# Substitutions in a nanobody against a DUF3047 protein

The nanobody covers a surface of strands, loops and helical segments on a DUF3047 domain-containing protein from Gammaproteobacteria. Aliphatic and aromatic side chains lie there among acidic, basic and small polar ones. All structures and binding outcomes below are computed, and none comes from experiment.

Target sequence: MLRWIIFLYSVAVCVNVQAATNVTLLSDNGIESWASKVFSGESIYSVEDYKGRLALKALSHHSASGLVLEKQIDLIATPYLNWSWLVEQTLSQLDEQSKAGDDFVARVYVVIDGGFMVWNTKSLNYVWSSNQDKGLVWNNAFAGSSVKMMSVRGQQSQQGLWYEEKRNVYQDLIETFGDKGSQKANRKAYQYIDMIAIMTDTDNSGKDAETYYGDIIFTEK

Starting nanobody: QVQLVESGGGLVQAGGSLRLSCAASGSIDDFFAIGWYRQAPGKQRELVAAIVLQIYDSYADSVKGRFTISRGNAKNTVYLQMNSLSVEDTAVYYCAALEPTDNPDETEDEVDFYWGQGTQVTVSS

The two are predicted to dock like this:
Amino acid sequence: MLRWIIFLYSVAVCVNVQAATNVTLLSDNGIESWASKVFSGESIYSVEDYKGRLALKALSHHSASGLVLEKQIDLIATPYLNWSWLVEQTLSQLDEQSKAGDDFVARVYVVIDGGFMVWNTKSLNYVWSSNQDKGLVWNNAFAGSSVKMMSVRGQQSQQGLWYEEKRNVYQDLIETFGDKGSQKANRKAYQYIDMIAIMTDTDNSGKDAETYYGDIIFTEK
Amino acid sequence: QVQLVESGGGLVQAGGSLRLSCAASGSIDDFFAIGWYRQAPGKQRELVAAIVLQIYDSYADSVKGRFTISRGNAKNTVYLQMNSLSVEDTAVYYCAALEPTDNPDETEDEVDFYWGQGTQVTVSS
Repeated sequence: MLRWIIFLYSVAVCVNVQAATNVTLLSDNGIESWASKVFSGESIYSVEDYKGRLALKALSHHSASGLVLEKQIDLIATPYLNWSWLVEQTLSQLDEQSKAGDDFVARVYVVIDGGFMVWNTKSLNYVWSSNQDKGLVWNNAFAGSSVKMMSVRGQQSQQGLWYEEKRNVYQDLIETFGDKGSQKANRKAYQYIDMIAIMTDTDNSGKDAETYYGDIIFTEK
Repeated sequence: QVQLVESGGGLVQAGGSLRLSCAASGSIDDFFAIGWYRQAPGKQRELVAAIVLQIYDSYADSVKGRFTISRGNAKNTVYLQMNSLSVEDTAVYYCAALEPTDNPDETEDEVDFYWGQGTQVTVSS
């Protein structure tokens, strides 16, 4: 007695992550509350169904602009950042660690706002690298050590396919910006992020990109 | 040597508007951050608004929704549009810029800002 009692949603209760936060809410036009940040020319962002999922389409034509959400996330409660992306084009022959080659067909980044102490502002950029292996970390060519770049996909990744990403942002901040020497010190430094952003940019290379982003979700596990 | 020159300050009635300008001696794209601090008589200097390049625009809570920081068409210019001014906004406003750093954990004493000479904003009731 009885296999059908066991599936009476005991599993559903166990998977109900109350700390999960969908920050894009693509099905509810949540992305419309995100602010445009234009660096050089406007990229075009729109929501559509693409290859089996609802997605944010980003078109970049010699442009650099992103979408930014000001929202504090407690990385002790929900350290896992989940997203998916599909890239239709890559940007060949760029030195992505130089100013001239700093263009990425896709990136998701998080910001620790320095607030009054603006010099303490930090950003971690999860990038799709067209020209490098995945798993590299480097300092942004413009912003220096305050902005860490991490290639989560690389030159061996296939165009036109959906990829699922899951990163422990709290641990990635510790690894990229440095362990402060204790659990308490690390929480003081990295517990909160204050912004999440998406950007597809081609302004330095003068090329085009077409990228699709699924929902962005912070989770406990 | 970076030079920052403010303009656009003056006397304005409460509820009015002003636009401050900051002209840098070079491109603002060479900075990590550029923006505005203010200092009222007898108070500490405080952040008003900053463009943190490659990341976002930052605002003090007291000015959100009333002030807007923006880049000019010229690559060396930053503006502060100040709307709905009140007497509490009376201060000297300083353009400030910060170069990229090798150490993102620097304390205030370890950080070198470039500062303008300041421009007085006076809001009368």

Residues are numbered sequentially along each chain, without an antibody numbering scheme. Target residues are labelled as such, and all others belong to the nanobody, whose binding loops are CDR1, CDR2 and CDR3.

## Round 1: I55P+F113Y

The I55P+F113Y variant's affinity is estimated to be close to that of the starting design. In CDR2, Ile55 lies against target Val111, Thr121, Ser123 and Val147, and its backbone hydrogen-bonds to target Tyr109. Proline loses that bond and packs instead against target Lys37, Phe39, Tyr109 and Met199, perhaps an even trade. In CDR3, either ring at position 113 meets target Trp119. Neither substitution is kept.

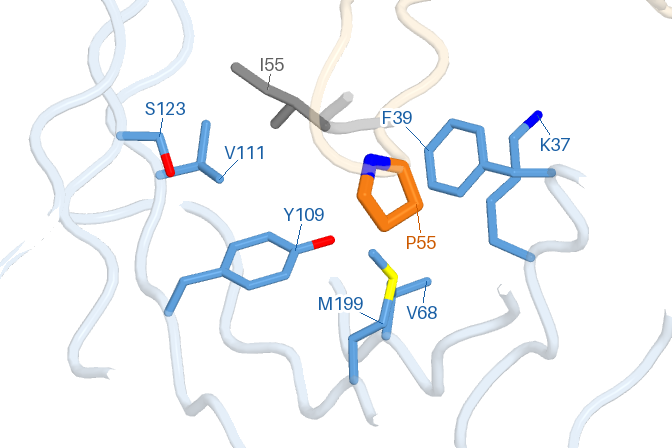
I55P near target Lys37, Phe39 and Tyr109, with the old side chain gray, the new one orange and target residues blue. These views use one predicted model apiece and draw its polar contacts as dashes; only those that persist from model to model count as bonds in the text.

## Round 2: D57I+T101H

With D57I+T101H, modelled binding is about as strong as in the starting design. CDR2 position 57 only grazes the target with either side chain. In CDR3, Thr101 makes backbone hydrogen bonds with target Ser145, whereas histidine rests on target Trp119 and bonds to its backbone. One attachment may replace the other. The starting design stays.

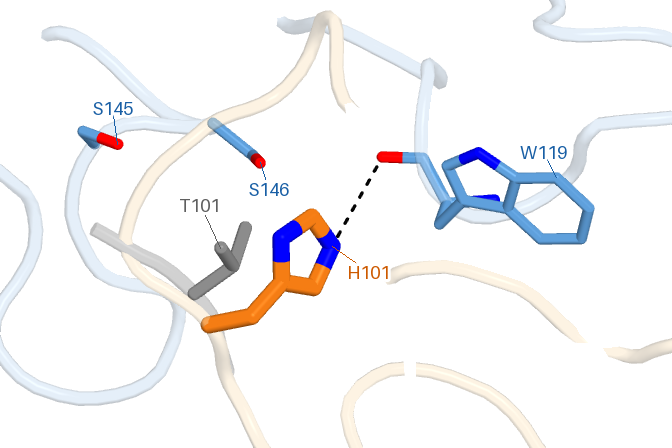
T101H with target Trp119, Ser145 and Ser146.

## Round 3: F32L+F113L

The predicted effect of F32L+F113L on binding is neutral. Leu32 in CDR1 still meets target Ala143 and Ser146, and Leu113 still meets target Trp119. These contacts apparently do not require aromatic rings. The pair is set aside.

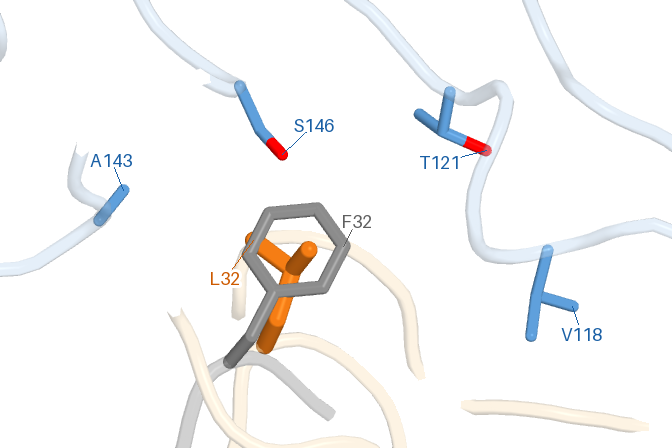
F32L with target Val118, Thr121, Ala143 and Ser146.

## Round 4: Y56K

Swap in Y56K and the nanobody ends up a far stronger predicted binder. Tyr56 in CDR2 lies against target Val111, Asp113 and Met195, hydrogen-bonding to the aspartate. Lysine keeps the latter two neighbors and forms salt bridges with target Glu70 and Asp113. Nearby, Val52 gains packing against target Val118 and Thr121. Charge complementarity may help, as may removing a ring that keeps the loop from settling. This variant becomes the best design so far.

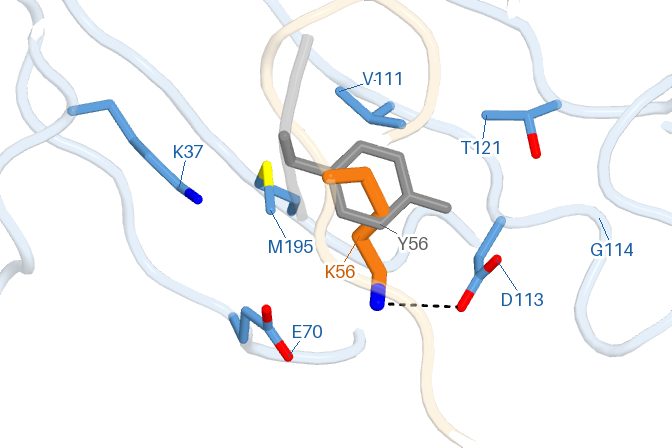
Y56K with target Glu70, Val111, Asp113 and Met195.

## Round 5: S58K+P104E

The S58K+P104E variant should bind about as well as the best design so far. Lys58 in CDR2 turns a glancing contact with target Asp113 into a salt bridge. In CDR3, Glu104 trades proline's contacts with target Lys122, Ser145 and Ser146 for a bridge to target Lys148. Asp105, however, loses its bridge to target Lys122, so gains and losses may cancel. Neither change is retained.

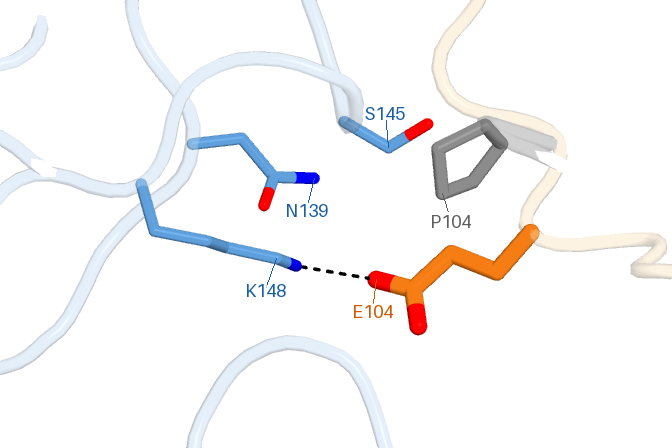
P104E with target Asn139, Ser145 and Lys148, the old binder superimposed on the new pose.

## Round 6: K56L+E106L

The affinity of K56L+E106L is estimated to be higher than that of the best design so far. Leu56 gives up both salt bridges but stays against target Asp113 and Met195. In CDR3, Leu106 loses the backbone hydrogen bond from Glu106 to target Trp119 and only brushes the surface.

These losses do not explain the gain, and neither substitution is tested alone. They do suggest that position 56 needs no positive charge, and that shedding the tyrosine ring matters more. Both leucines are carried forward.

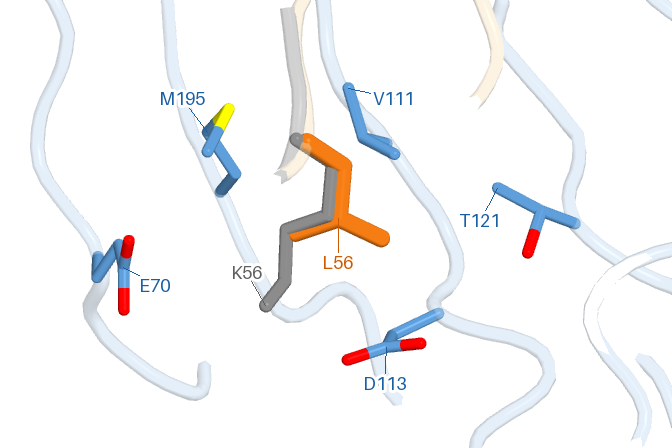
K56L with target Glu70, Asp113 and Met195.

## Round 7: V52I+P100W

In modelled binding, V52I+P100W is far weaker than the best design so far. Both larger residues keep their partners: target Val118 and Thr121 for position 52, and target Ala143 for position 100 in CDR3. Elsewhere, Thr101 loses its backbone bonds with target Ser145, and Asp30 its salt bridge with target Lys99. Added bulk at either site may displace the loops. The pair is dropped.

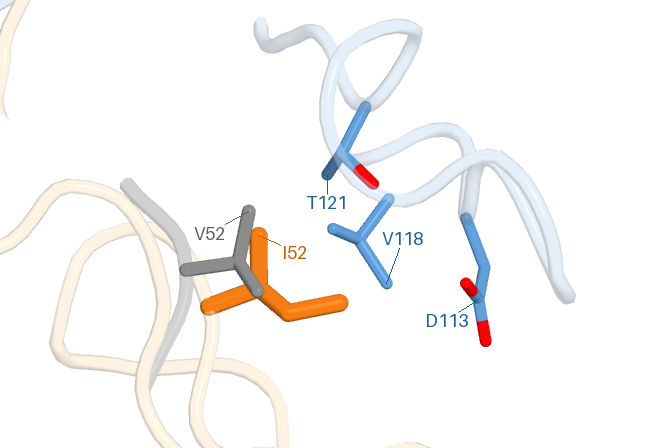
V52I with target Asp113, Val118 and Thr121.

## Round 8: L106W

The computed effect of L106W is neutral for binding. Tryptophan packs against target Trp119, which leucine hardly reaches, but this added aromatic contact seems to bring no net benefit. Leu106 stays.

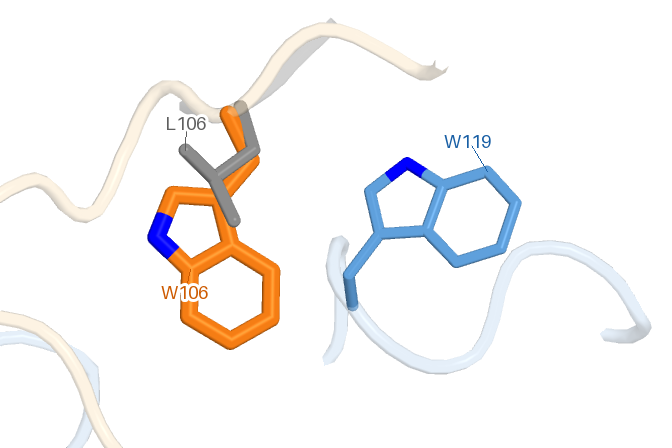
L106W with target Trp119.

## Round 9: P100V+D105T

Introduce P100V+D105T and the nanobody is predicted to become a weaker binder. Val100 loses proline's packing against target Ala143. Asp105 pairs with target Lys122 and Lys180, whereas uncharged threonine finds no lasting partner. Backbone bonds from Thr101 and Asp102 to target Ser145 also disappear. Lost charge, lost proline rigidity or both could loosen CDR3. Neither substitution is kept.

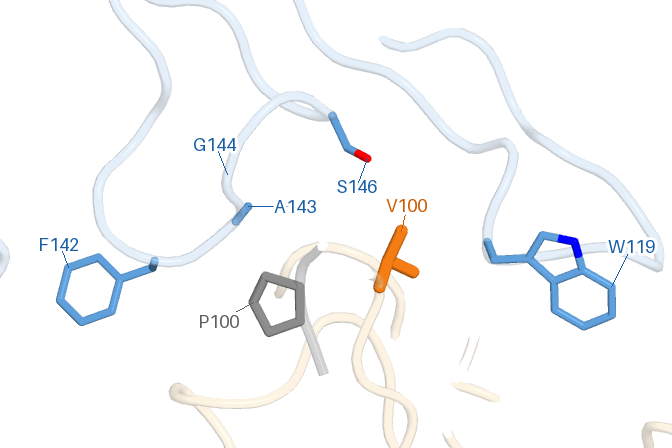
P100V with target Phe142, Ala143 and Ser146.

## Round 10: D102N+N103L

The D102N+N103L variant should hold the target about as tightly as the best design so far. Both original CDR3 residues bond to target Ser145 through their backbones. Leu103 preserves its bond, which needs no particular side chain, while Asn102 bonds to target Asn139 and the backbone of target Ser145. Pro104 loses some contacts, possibly offsetting any gain. The pair is set aside.

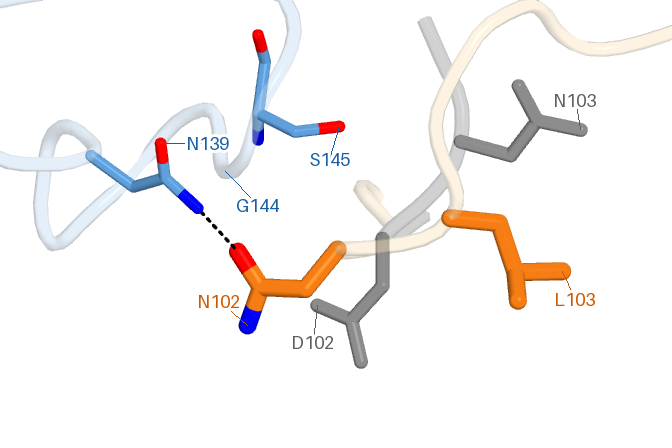
D102N+N103L with target Asn139, Gly144 and Ser145.

## Round 11: F32L+A33V

Estimated affinity is higher for F32L+A33V than for the best design so far. At this stage Phe32 lies against target Val118, Trp119, Thr121 and Ser146, and leucine makes only light contacts in its place. Val33 packs against target Val118, which alanine scarcely reaches, and the Leu106 backbone gains hydrogen bonds to target Trp119 and Asn120. Shifting nonpolar bulk along CDR1 may improve the fit, although the two contributions cannot be separated. Both substitutions are carried forward.

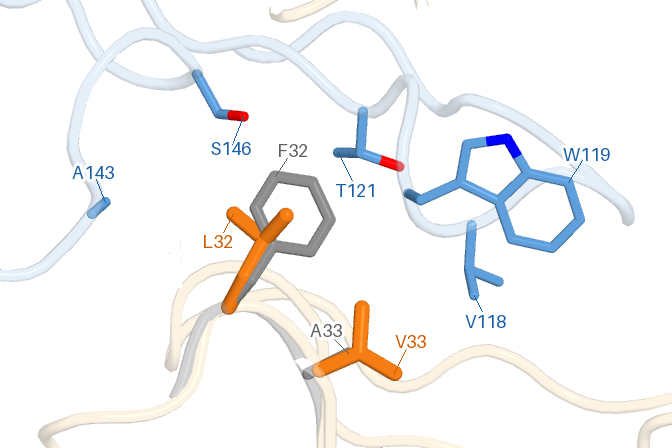
F32L+A33V with target Val118, Trp119, Thr121 and Ser146.

## Round 12: T101S

For T101S, computed binding is about as strong as in the best design so far. Serine retains the backbone hydrogen bonds with target Ser145, so threonine's methyl group appears dispensable. Thr101 stays.

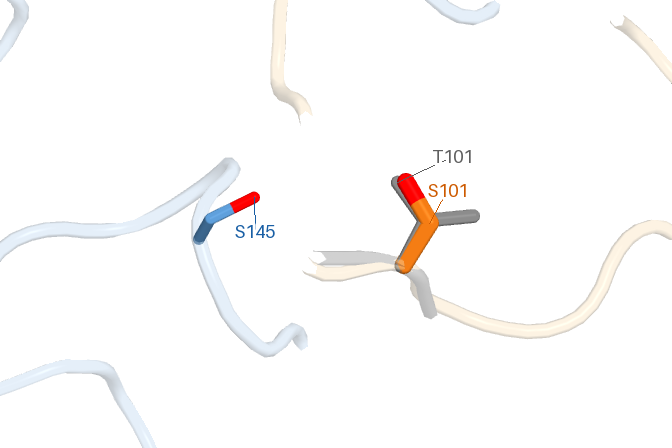
T101S with target Ser145.

## Round 13: L53T+T101N

The expected effect of L53T+T101N on binding is neutral. In CDR2, the shorter Thr53 keeps leucine's contacts with target Thr121 and Val147 but loses target Lys122. Asn101 preserves the bonds with target Ser145, again suggesting a role for the main chain. Neither change is retained.

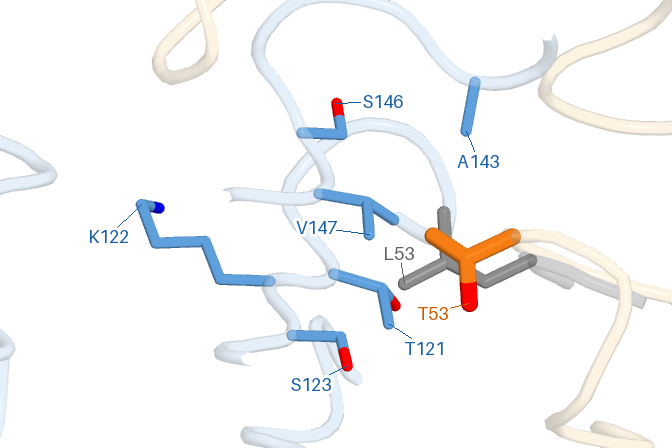
L53T with target Thr121, Lys122 and Val147.

## Round 14: P104S+V111W

Swap in P104S+V111W and the result is a weaker predicted binder. Pro104 rests against target Ser145 and Phe177, with a backbone bond to target Lys122, while serine merely grazes target Ser145. Neighboring Asp105 loses both salt bridges. Position 111 in CDR3 meets target Trp119 with either side chain. A more flexible loop or the bulky tryptophan could be responsible. The pair is dropped.

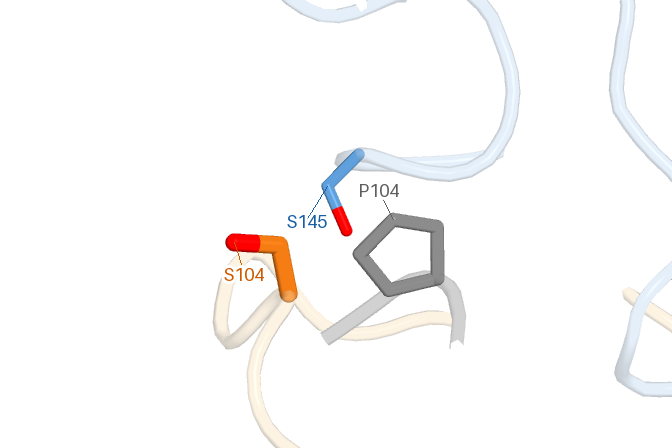
P104S with target Ser145, the old binder superimposed on the new pose.

## Round 15: I55L

The I55L variant should bind about as well as the best design so far. Ile55 now sits among target Lys37, Phe39, Val68, Tyr109 and Met195. Leucine packs against only the last two but adds a backbone hydrogen bond to target Lys37. This largely nonpolar patch seems to accept either isomer. Ile55 stays.

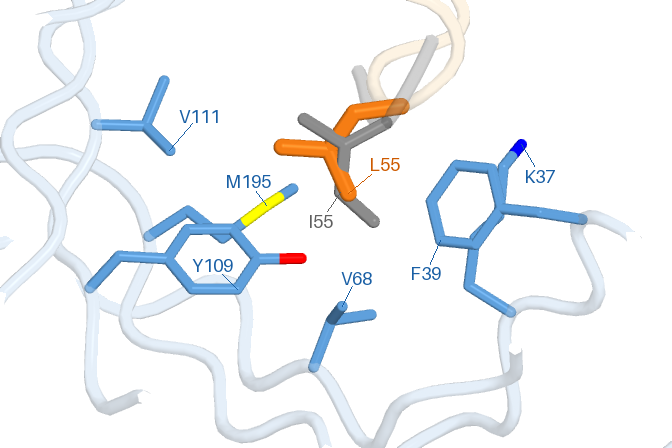
I55L with target Lys37, Phe39, Val68, Tyr109 and Met195.

## The design with F32L+A33V+Y56L+E106L

The best design overall carries F32L+A33V+Y56L+E106L. It is predicted to bind far more strongly than the starting nanobody, and its interface is modelled with confidence.

Final nanobody: QVQLVESGGGLVQAGGSLRLSCAASGSIDDFLVIGWYRQAPGKQRELVAAIVLQILDSYADSVKGRFTISRGNAKNTVYLQMNSLSVEDTAVYYCAALEPTDNPDLTEDEVDFYWGQGTQVTVSS

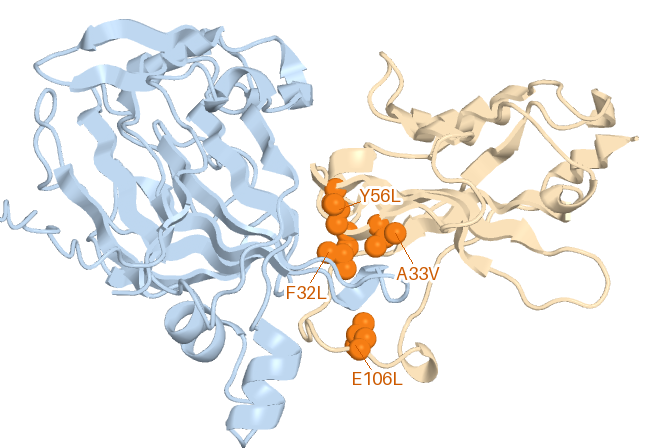
The final complex, with the target pale blue, the nanobody pale orange and side chains that differ from the start as orange spheres.

## What the target wants from a binder

In CDR1 and CDR2, the predictions favor aliphatic side chains of moderate size: Val33 and Val52 against target Val118, Leu32 alongside, and isoleucine or leucine at 55 against target Tyr109 and Met195. Beside target Asp113, designs with lysine or leucine at 56 outrank those with tyrosine. Asp30 and Asp57 add salt bridges to target Lys99 and Lys37, respectively.

In CDR3, they favor a backbone held against target Ser145, prolines at 100 and 104, and an acidic residue at 105 facing target Lys122 and Lys180. Leu98, Glu108, Val111 and Phe113 pack around target Trp119, while positions 101 and 106 tolerate different side chains.

The changes to avoid are those that disturb this loop. Every variant with weaker predicted binding replaces one of its prolines, though always with a second substitution, and S58K+P104E shows that such a loss can be tolerated. Introducing tryptophan brings no predicted gain in any variant tried.